# Redesigning a nanobody against a hydrogenase maturation protease

The target is a hydrogenase maturation protease from unclassified Candidatus Altiarchaeales.

Target sequence: MDINKKILICAIGNKIMSDDGFGQHVLDFLESGEFKNLPGNVEFADFATANFTMANLLEDYDAVIFVDVIKKGDVPGTIHEIEIKREDIREDINMSDLYSFSFHESRLEELIVFARKMNYLPGRVFIIGCEPKVVEPGVDLSPEVEKSAGKVARRVLELVNEKFKR

Starting nanobody, numbered sequentially along the chain: QVQLQESGGGLVQAGGSLRLSCAASGSDDRISTMGWYRQAPGKEREFVAGIHNKGRTVYADSVKGRFTISRDNDTVYLQMNSLKPEDTAVYYCAASLNPKRMSFFNFEYWGQGTQVTVSS

All structures here are computed, and every effect on binding is a prediction rather than a measurement.

## Round 1: R101K and N106S

The thing to know about R101K with N106S is that the pair greatly weakens the predicted interaction. In the starting binder's CDR3 loop, Arg101 forms salt bridges with target Asp28 and Glu31 and lies against Leu27 and the Phe44 to Asp46 strand. Binder Asn106 touches target Lys15 and hydrogen-bonds to Asp46.

Lysine keeps the charge but lacks arginine's broad, flat guanidinium group, which may matter here. The variant cannot be placed reliably on the target, however, and either swap could be responsible. The starting design remains the incumbent, the best so far.

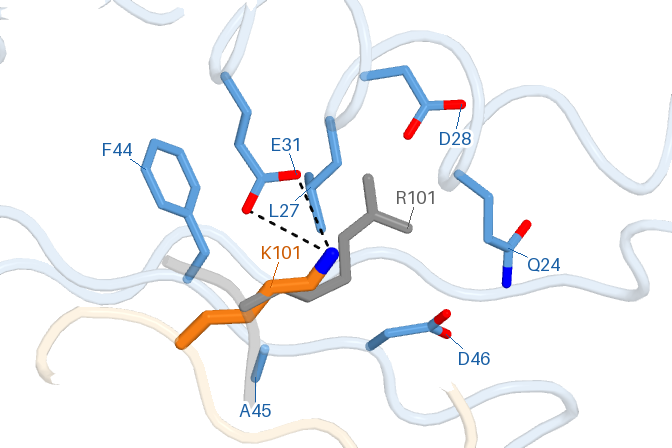
R101K is shown near target Asp28, Glu31 and Phe44, with the old side chain gray, the new one orange and target residues blue. Each close-up shows one of several predicted models, with close polar atoms joined by dashes; the text goes by what most predictions agree on, which may be fewer bonds.

## Round 2: R101N and F105S

In this binder, R101N with F105S sharply reduces predicted binding. Asparagine has neither the reach nor the charge for Arg101's salt bridges, and serine removes the ring that binder Phe105 rests on target Asn51 and Met54. Both losses are plausible causes, but no dependable model of the complex emerges. The incumbent stays.

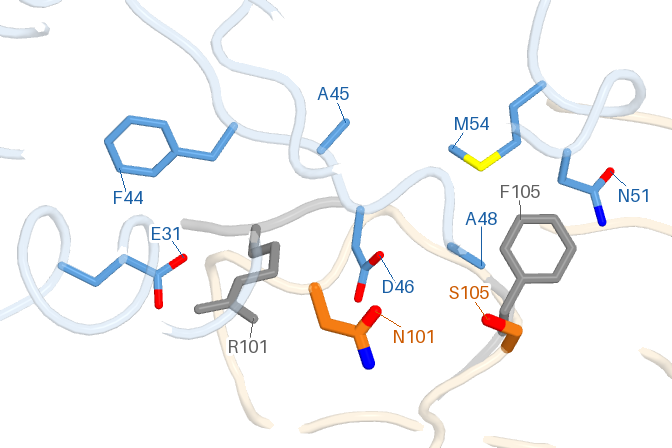
R101N and F105S are overlaid on the earlier pose, near target Glu31, Phe44, Asn51 and Met54.

## Round 3: R56K and N98R

Benchmarked against the incumbent, the variant with R56K and N98R ranks higher for predicted binding. In CDR2, Lys56 keeps arginine's contacts with the target: salt bridges to Glu43 and Asp60, packing against Leu57, a hydrogen bond to Tyr61 and proximity to the like-charged Lys6. Binder Val58 also gains contact with target Leu57.

In CDR3, Arg98 replaces a hydrogen bond to target Glu31 with salt bridges to Asp28 and Glu31. Added positive charge beside this acidic helix is the likelier source of the gain, though neither swap is tested alone. Both are carried forward.

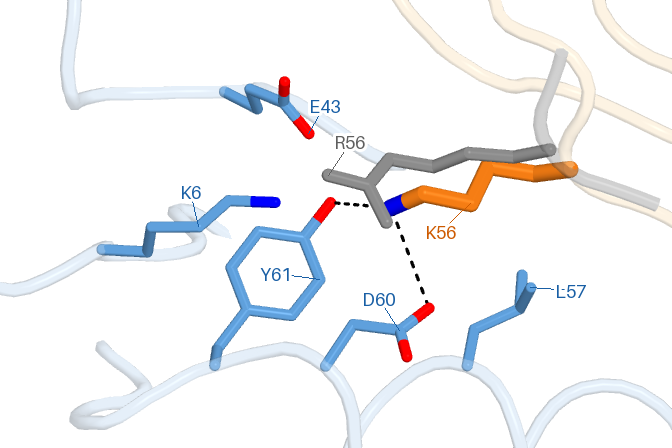
R56K is shown among target Lys6, Glu43, Leu57, Asp60 and Tyr61.

## Round 4: T57S and F104L

What T57S and F104L produce is much weaker predicted binding. Binder Thr57 only grazes target Asn56 and Leu57, whereas binder Phe104 leans on target Met54. Aromatic rings pair well with methionine, and leucine may be a poor substitute, but the variant's placement is too uncertain to tell. Neither swap is kept.

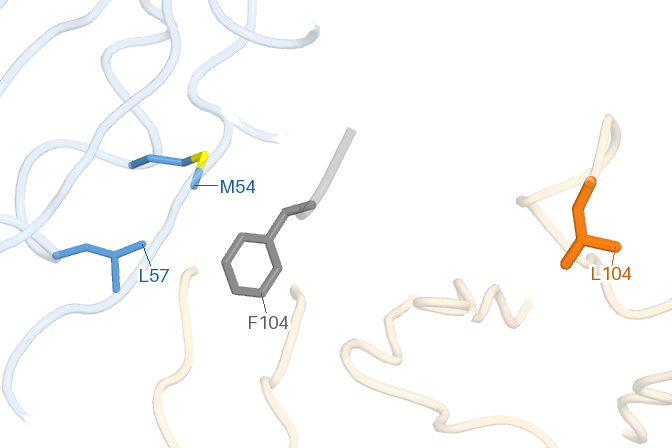
F104L is superimposed on the earlier pose beside target Met54 and Leu57.

## Round 5: T57P and F104V

T57P with F104V severely weakens the modeled interaction, again leaving no trustworthy complex. Valine has still less reach toward target Met54, while proline removes a backbone hydrogen-bond donor and could distort CDR2. Because the same positions change together as in round 4, their effects remain entangled. The incumbent stands.

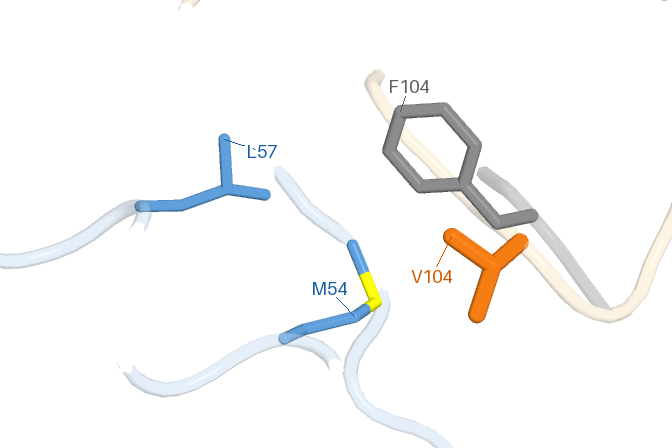
F104V is shown with target Met54 and Leu57.

## Round 6: R98L and F105I

In this binder, R98L with F105I reduces predicted binding. Leu98 gives up the salt bridges to target Asp28 and Glu31 and finds no lasting partner. Binder Phe105 covers target Ala48, Asn51 and Met54 in the incumbent, but Ile105 reaches only Ala48. A new backbone hydrogen bond between binder Arg101 and target Glu31 apparently cannot compensate, and the swaps are dropped.

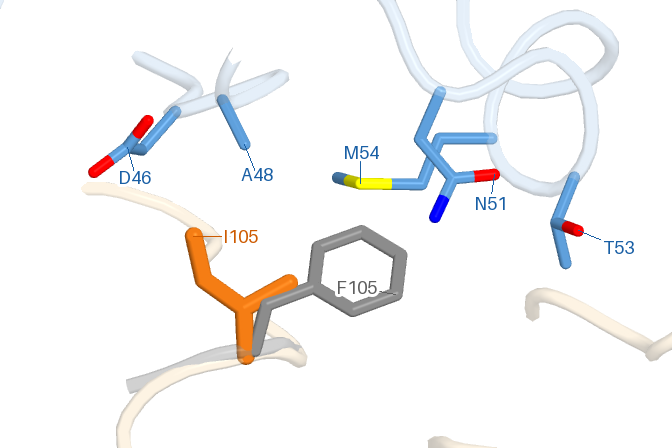
F105I is shown near target Ala48, Asn51 and Met54.

## Round 7: K56F and R101K

Against the incumbent, the variant with K56F and R101K ranks far lower for predicted binding. Phenylalanine cannot reproduce Lys56's salt bridges to target Glu43 and Asp60. As in round 1, a variant with Lys101 has no reliable placement, which suggests that charge alone is insufficient there, although a second swap clouds each case. The incumbent is unchanged.

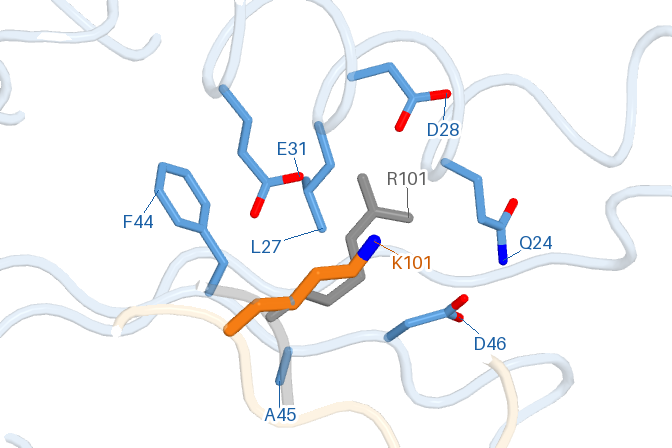
R101K is shown with target Leu27, Asp28, Glu31 and Phe44.

## Round 8: K100E and N106E

What K100E and N106E produce is essentially unaltered predicted binding. Glu100 loses lysine's contact with target Phe44, and Glu106 trades a hydrogen bond to target Asp46 for packing against Lys15. Binder Arg98 also loses its salt bridge to target Glu31. The contacts do not explain why these losses cost so little. With no gain, the incumbent is retained.

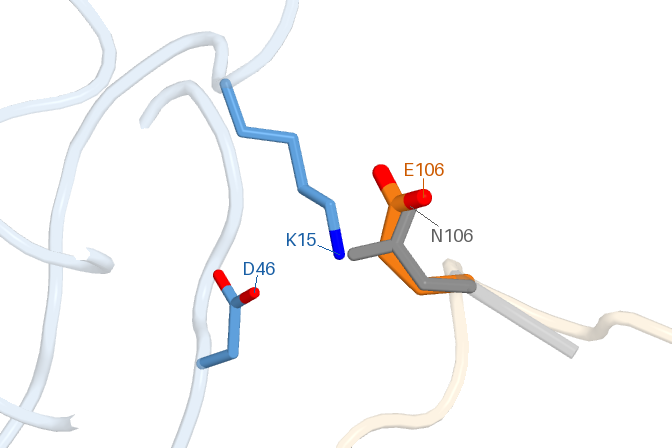
N106E is shown beside target Lys15 and Asp46.

## Round 9: R101V and N106V

The thing to know about R101V with N106V is that it greatly weakens the computed interaction. Short, nonpolar valine can supply neither Arg101's salt bridges nor Asn106's hydrogen bond to target Asp46. No credible complex results, as with every replacement of Arg101 so far, which points toward that arginine as an anchor. Both swaps are discarded.

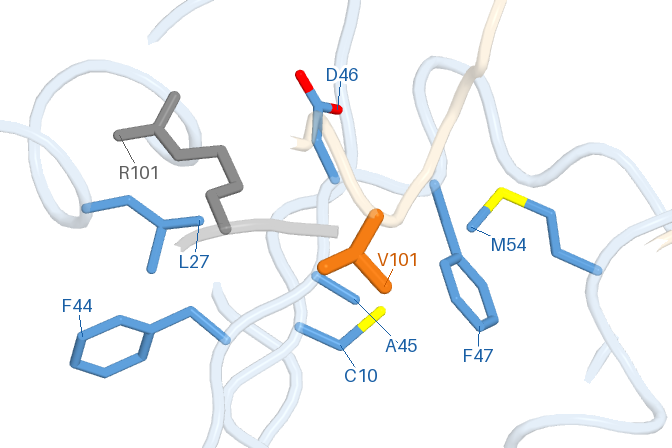
R101V is overlaid on the earlier pose near target Leu27, Phe44, Ala45 and Asp46.

## Round 10: T57Y and F105W

Here, T57Y with F105W reduces predicted binding. Tyr57 gains a backbone hydrogen bond to target Asn56. Trp105 keeps target Met54 but exchanges Ala48 and Asn51 for the target's Asp46 and Phe47.

Elsewhere, the binder's own Phe47 and Val58 lose contact with target Thr53, and binder Lys56 trades its salt bridge with target Asp60 for a hydrogen bond to the Glu59 backbone. The larger rings seem to make room at their neighbors' expense. The incumbent stays.

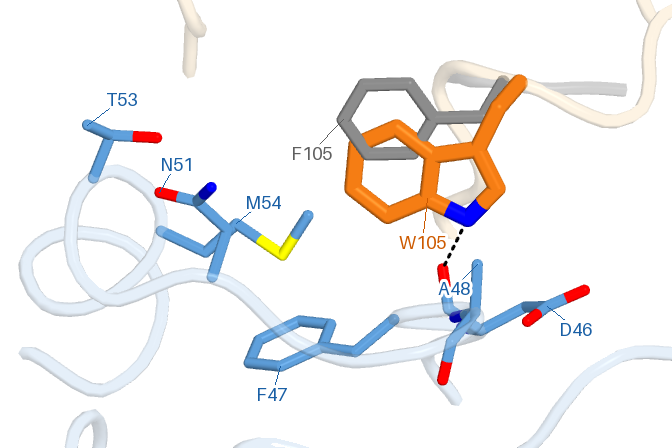
F105W is shown among target Asp46, Phe47, Asn51 and Met54.

## Round 11: M102V and S103D

Benchmarked against the incumbent, the variant with M102V and S103D ranks higher for predicted binding. Met102 pairs its backbone with those of target Phe44 and Asp46 and touches Ala45. Val102 keeps the Phe44 pairing and rests against target Glu43. Where Ser103 only brushes target Asp46, Asp103 fits against Ala45 and Asp46 and hydrogen-bonds to the latter's backbone. This backbone contact may explain how one aspartate is tolerated beside another.

The changes spread further. Binder Phe47 gains target Met54, and binder Lys56 gains a salt bridge to target Glu59 and a hydrogen bond to the Asn56 backbone. Binder Arg101 loses its salt bridge to target Asp28 and its packing against Leu27 and Glu31. The nanobody appears to settle differently, and both swaps enter the incumbent.

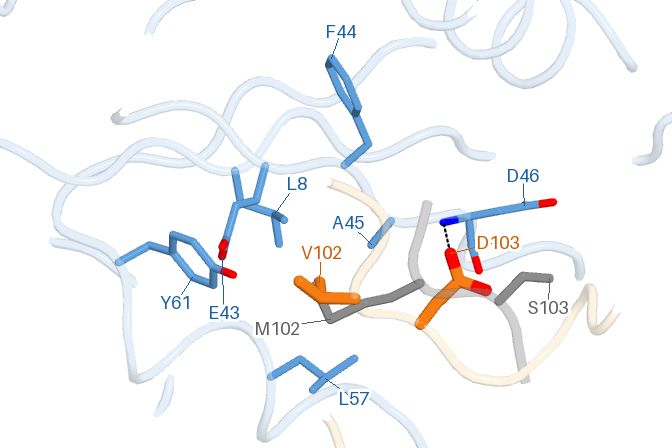
M102V and S103D are shown along target Glu43, Phe44, Ala45 and Asp46.

## Round 12: K56V and V102L

What K56V and V102L produce is far weaker predicted binding. Val56 loses lysine's hold on target Asn56, Leu57, Glu59 and Asp60. Leu102 restores backbone pairing with target Asp46 and touches Ala45 and Leu57, while binder Arg101 regains target Leu27 and Asp28. However, binder Lys100 loses hydrogen bonds to the backbone of target Pro39 and Val42. The losses seem to outweigh the recovered contacts, and neither swap is kept.

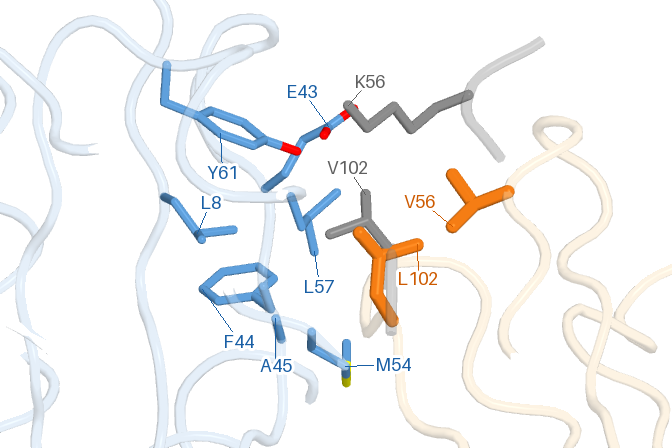
V102L and K56V are shown near target Glu43, Phe44, Ala45 and Leu57.

## Round 13: D103L and F105R

D103L with F105R greatly weakens the predicted interaction. Leucine's side chain cannot hydrogen-bond to the target's Asp46 backbone, and arginine brings a charge to where Phe105 meets target Phe47, Asn51 and Met54, a largely nonpolar patch. Without a reliable complex, both explanations are tentative. The incumbent holds.

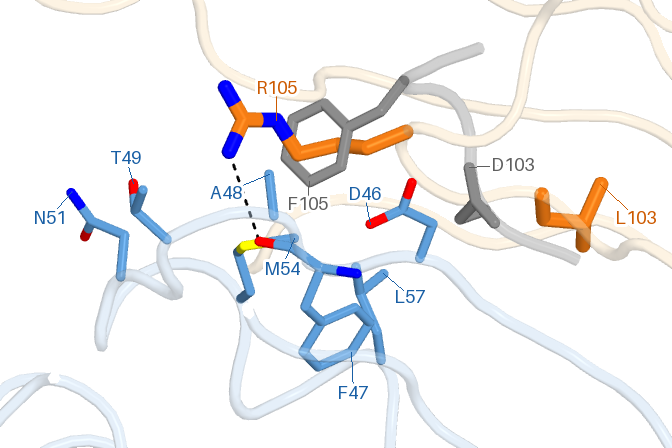
F105R and D103L are shown with target Asp46, Phe47, Asn51 and Met54.

## Round 14: V102I and F104P

In this binder, V102I with F104P sharply reduces predicted binding and leaves the binding geometry unresolved. Isoleucine adds only a little bulk beside target Glu43 and Phe44. Proline is the stronger suspect, since it removes the ring lying on target Met54 and constrains the CDR3 backbone. The swaps are dropped.

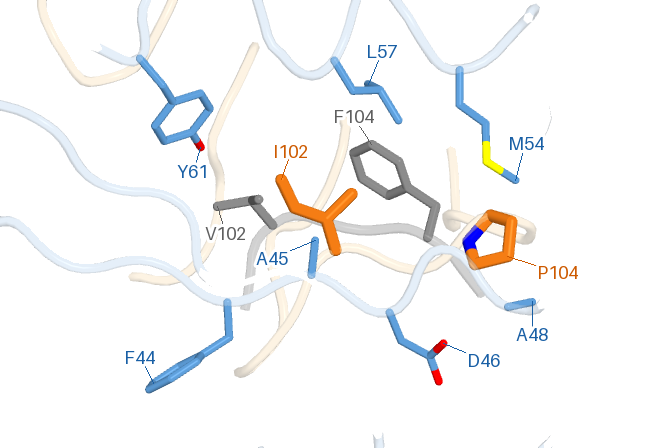
V102I and F104P are shown near target Phe44, Asp46 and Met54.

## Round 15: K100R and F105M

Compared with the incumbent, the variant with K100R and F105M ranks higher for predicted binding. Lys100 already lies against target Leu38 and Phe44 and hydrogen-bonds to the backbone at Pro39, Val42 and Phe44. Arg100 preserves all this and adds a hydrogen bond to the Leu38 backbone, plausibly because guanidinium offers more donors to the loop's carbonyls.

Met105 keeps target Met54 but gives up the target's Phe47 and Asn51. The contacts thus point toward Arg100, although flexible methionine may also help. Both swaps are carried forward.

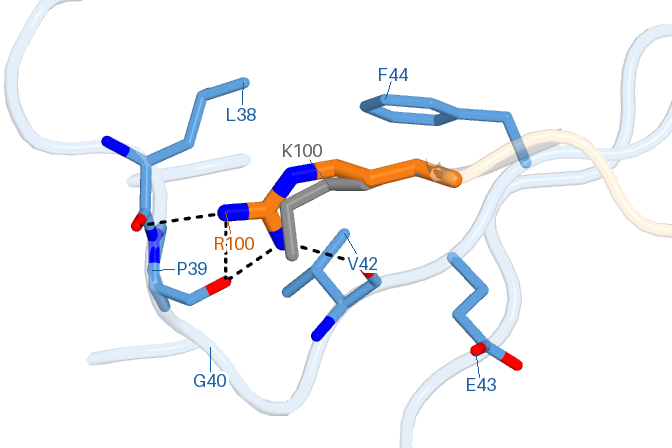
K100R is shown beside target Leu38, Pro39, Val42 and Phe44.

## Round 16: D103N and M105F

What D103N and M105F produce is much weaker predicted binding. Asn103 scarcely reaches target Asp46, losing aspartate's packing and hydrogen bond, while Phe105 spreads over target Phe47, Ala48, Asn51 and Met54. Binder Phe47 loses target Met54, and binder Lys56 and Thr57 lose contacts with target Asn56.

Since earlier incumbents carry Phe105, suspicion falls on D103N or on the combination. The incumbent stays.

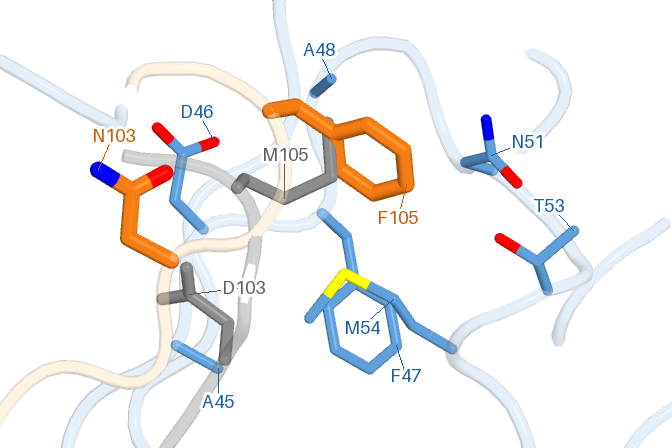
M105F and D103N are shown among target Ala45, Asp46, Phe47 and Met54.

## The final design

The best design comes from round 15. It carries R56K, N98R, K100R, M102V, S103D and F105M, and ranks far above the start for predicted binding, with a confidently modeled interface.

Final sequence: QVQLQESGGGLVQAGGSLRLSCAASGSDDRISTMGWYRQAPGKEREFVAGIHNKGKTVYADSVKGRFTISRDNDTVYLQMNSLKPEDTAVYYCAASLRPRRVDFMNFEYWGQGTQVTVSS

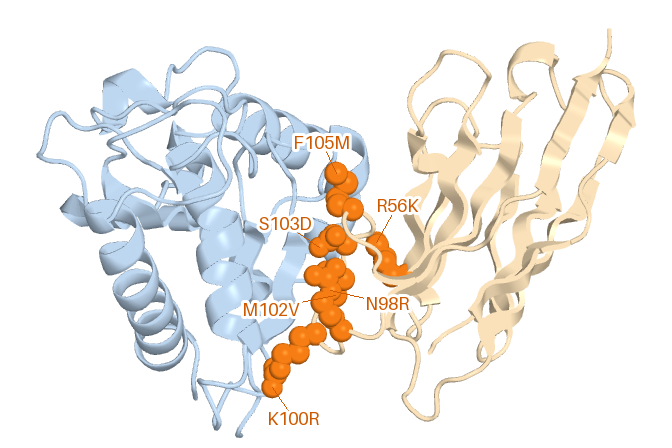
The final complex is shown with the target pale blue, the binder pale orange and side chains that differ from the start as orange spheres.

## What this target wants

The predictions favor a CDR3 that follows the target strand from Val42 to Asp46 and engages its backbone. Binder Arg100 supplies a long hydrogen-bond donor, Val102 a compact nonpolar side chain and Asp103 a short polar one. Binder Arg101 pairs with target Glu31, and binder Asn106 with target Lys15 and Asp46. Binder Arg98 accompanies an early gain but is not among the final contacts.

On the target helix from Thr53 to Asp60, the models favor nonpolar packing around Met54 by binder Phe47, Val58, Phe104 and Met105. They also favor positive charge in CDR2, where Lys56 meets target Glu59 and Asp60, and Lys54 meets target Glu43.

The predictions disfavor replacing binder Arg101 or Phe104, making position 56 hydrophobic, exchanging Asp103 for leucine or asparagine, and enlarging positions 57 and 105 together. Because all swaps come in pairs, each preference at a single position remains an inference.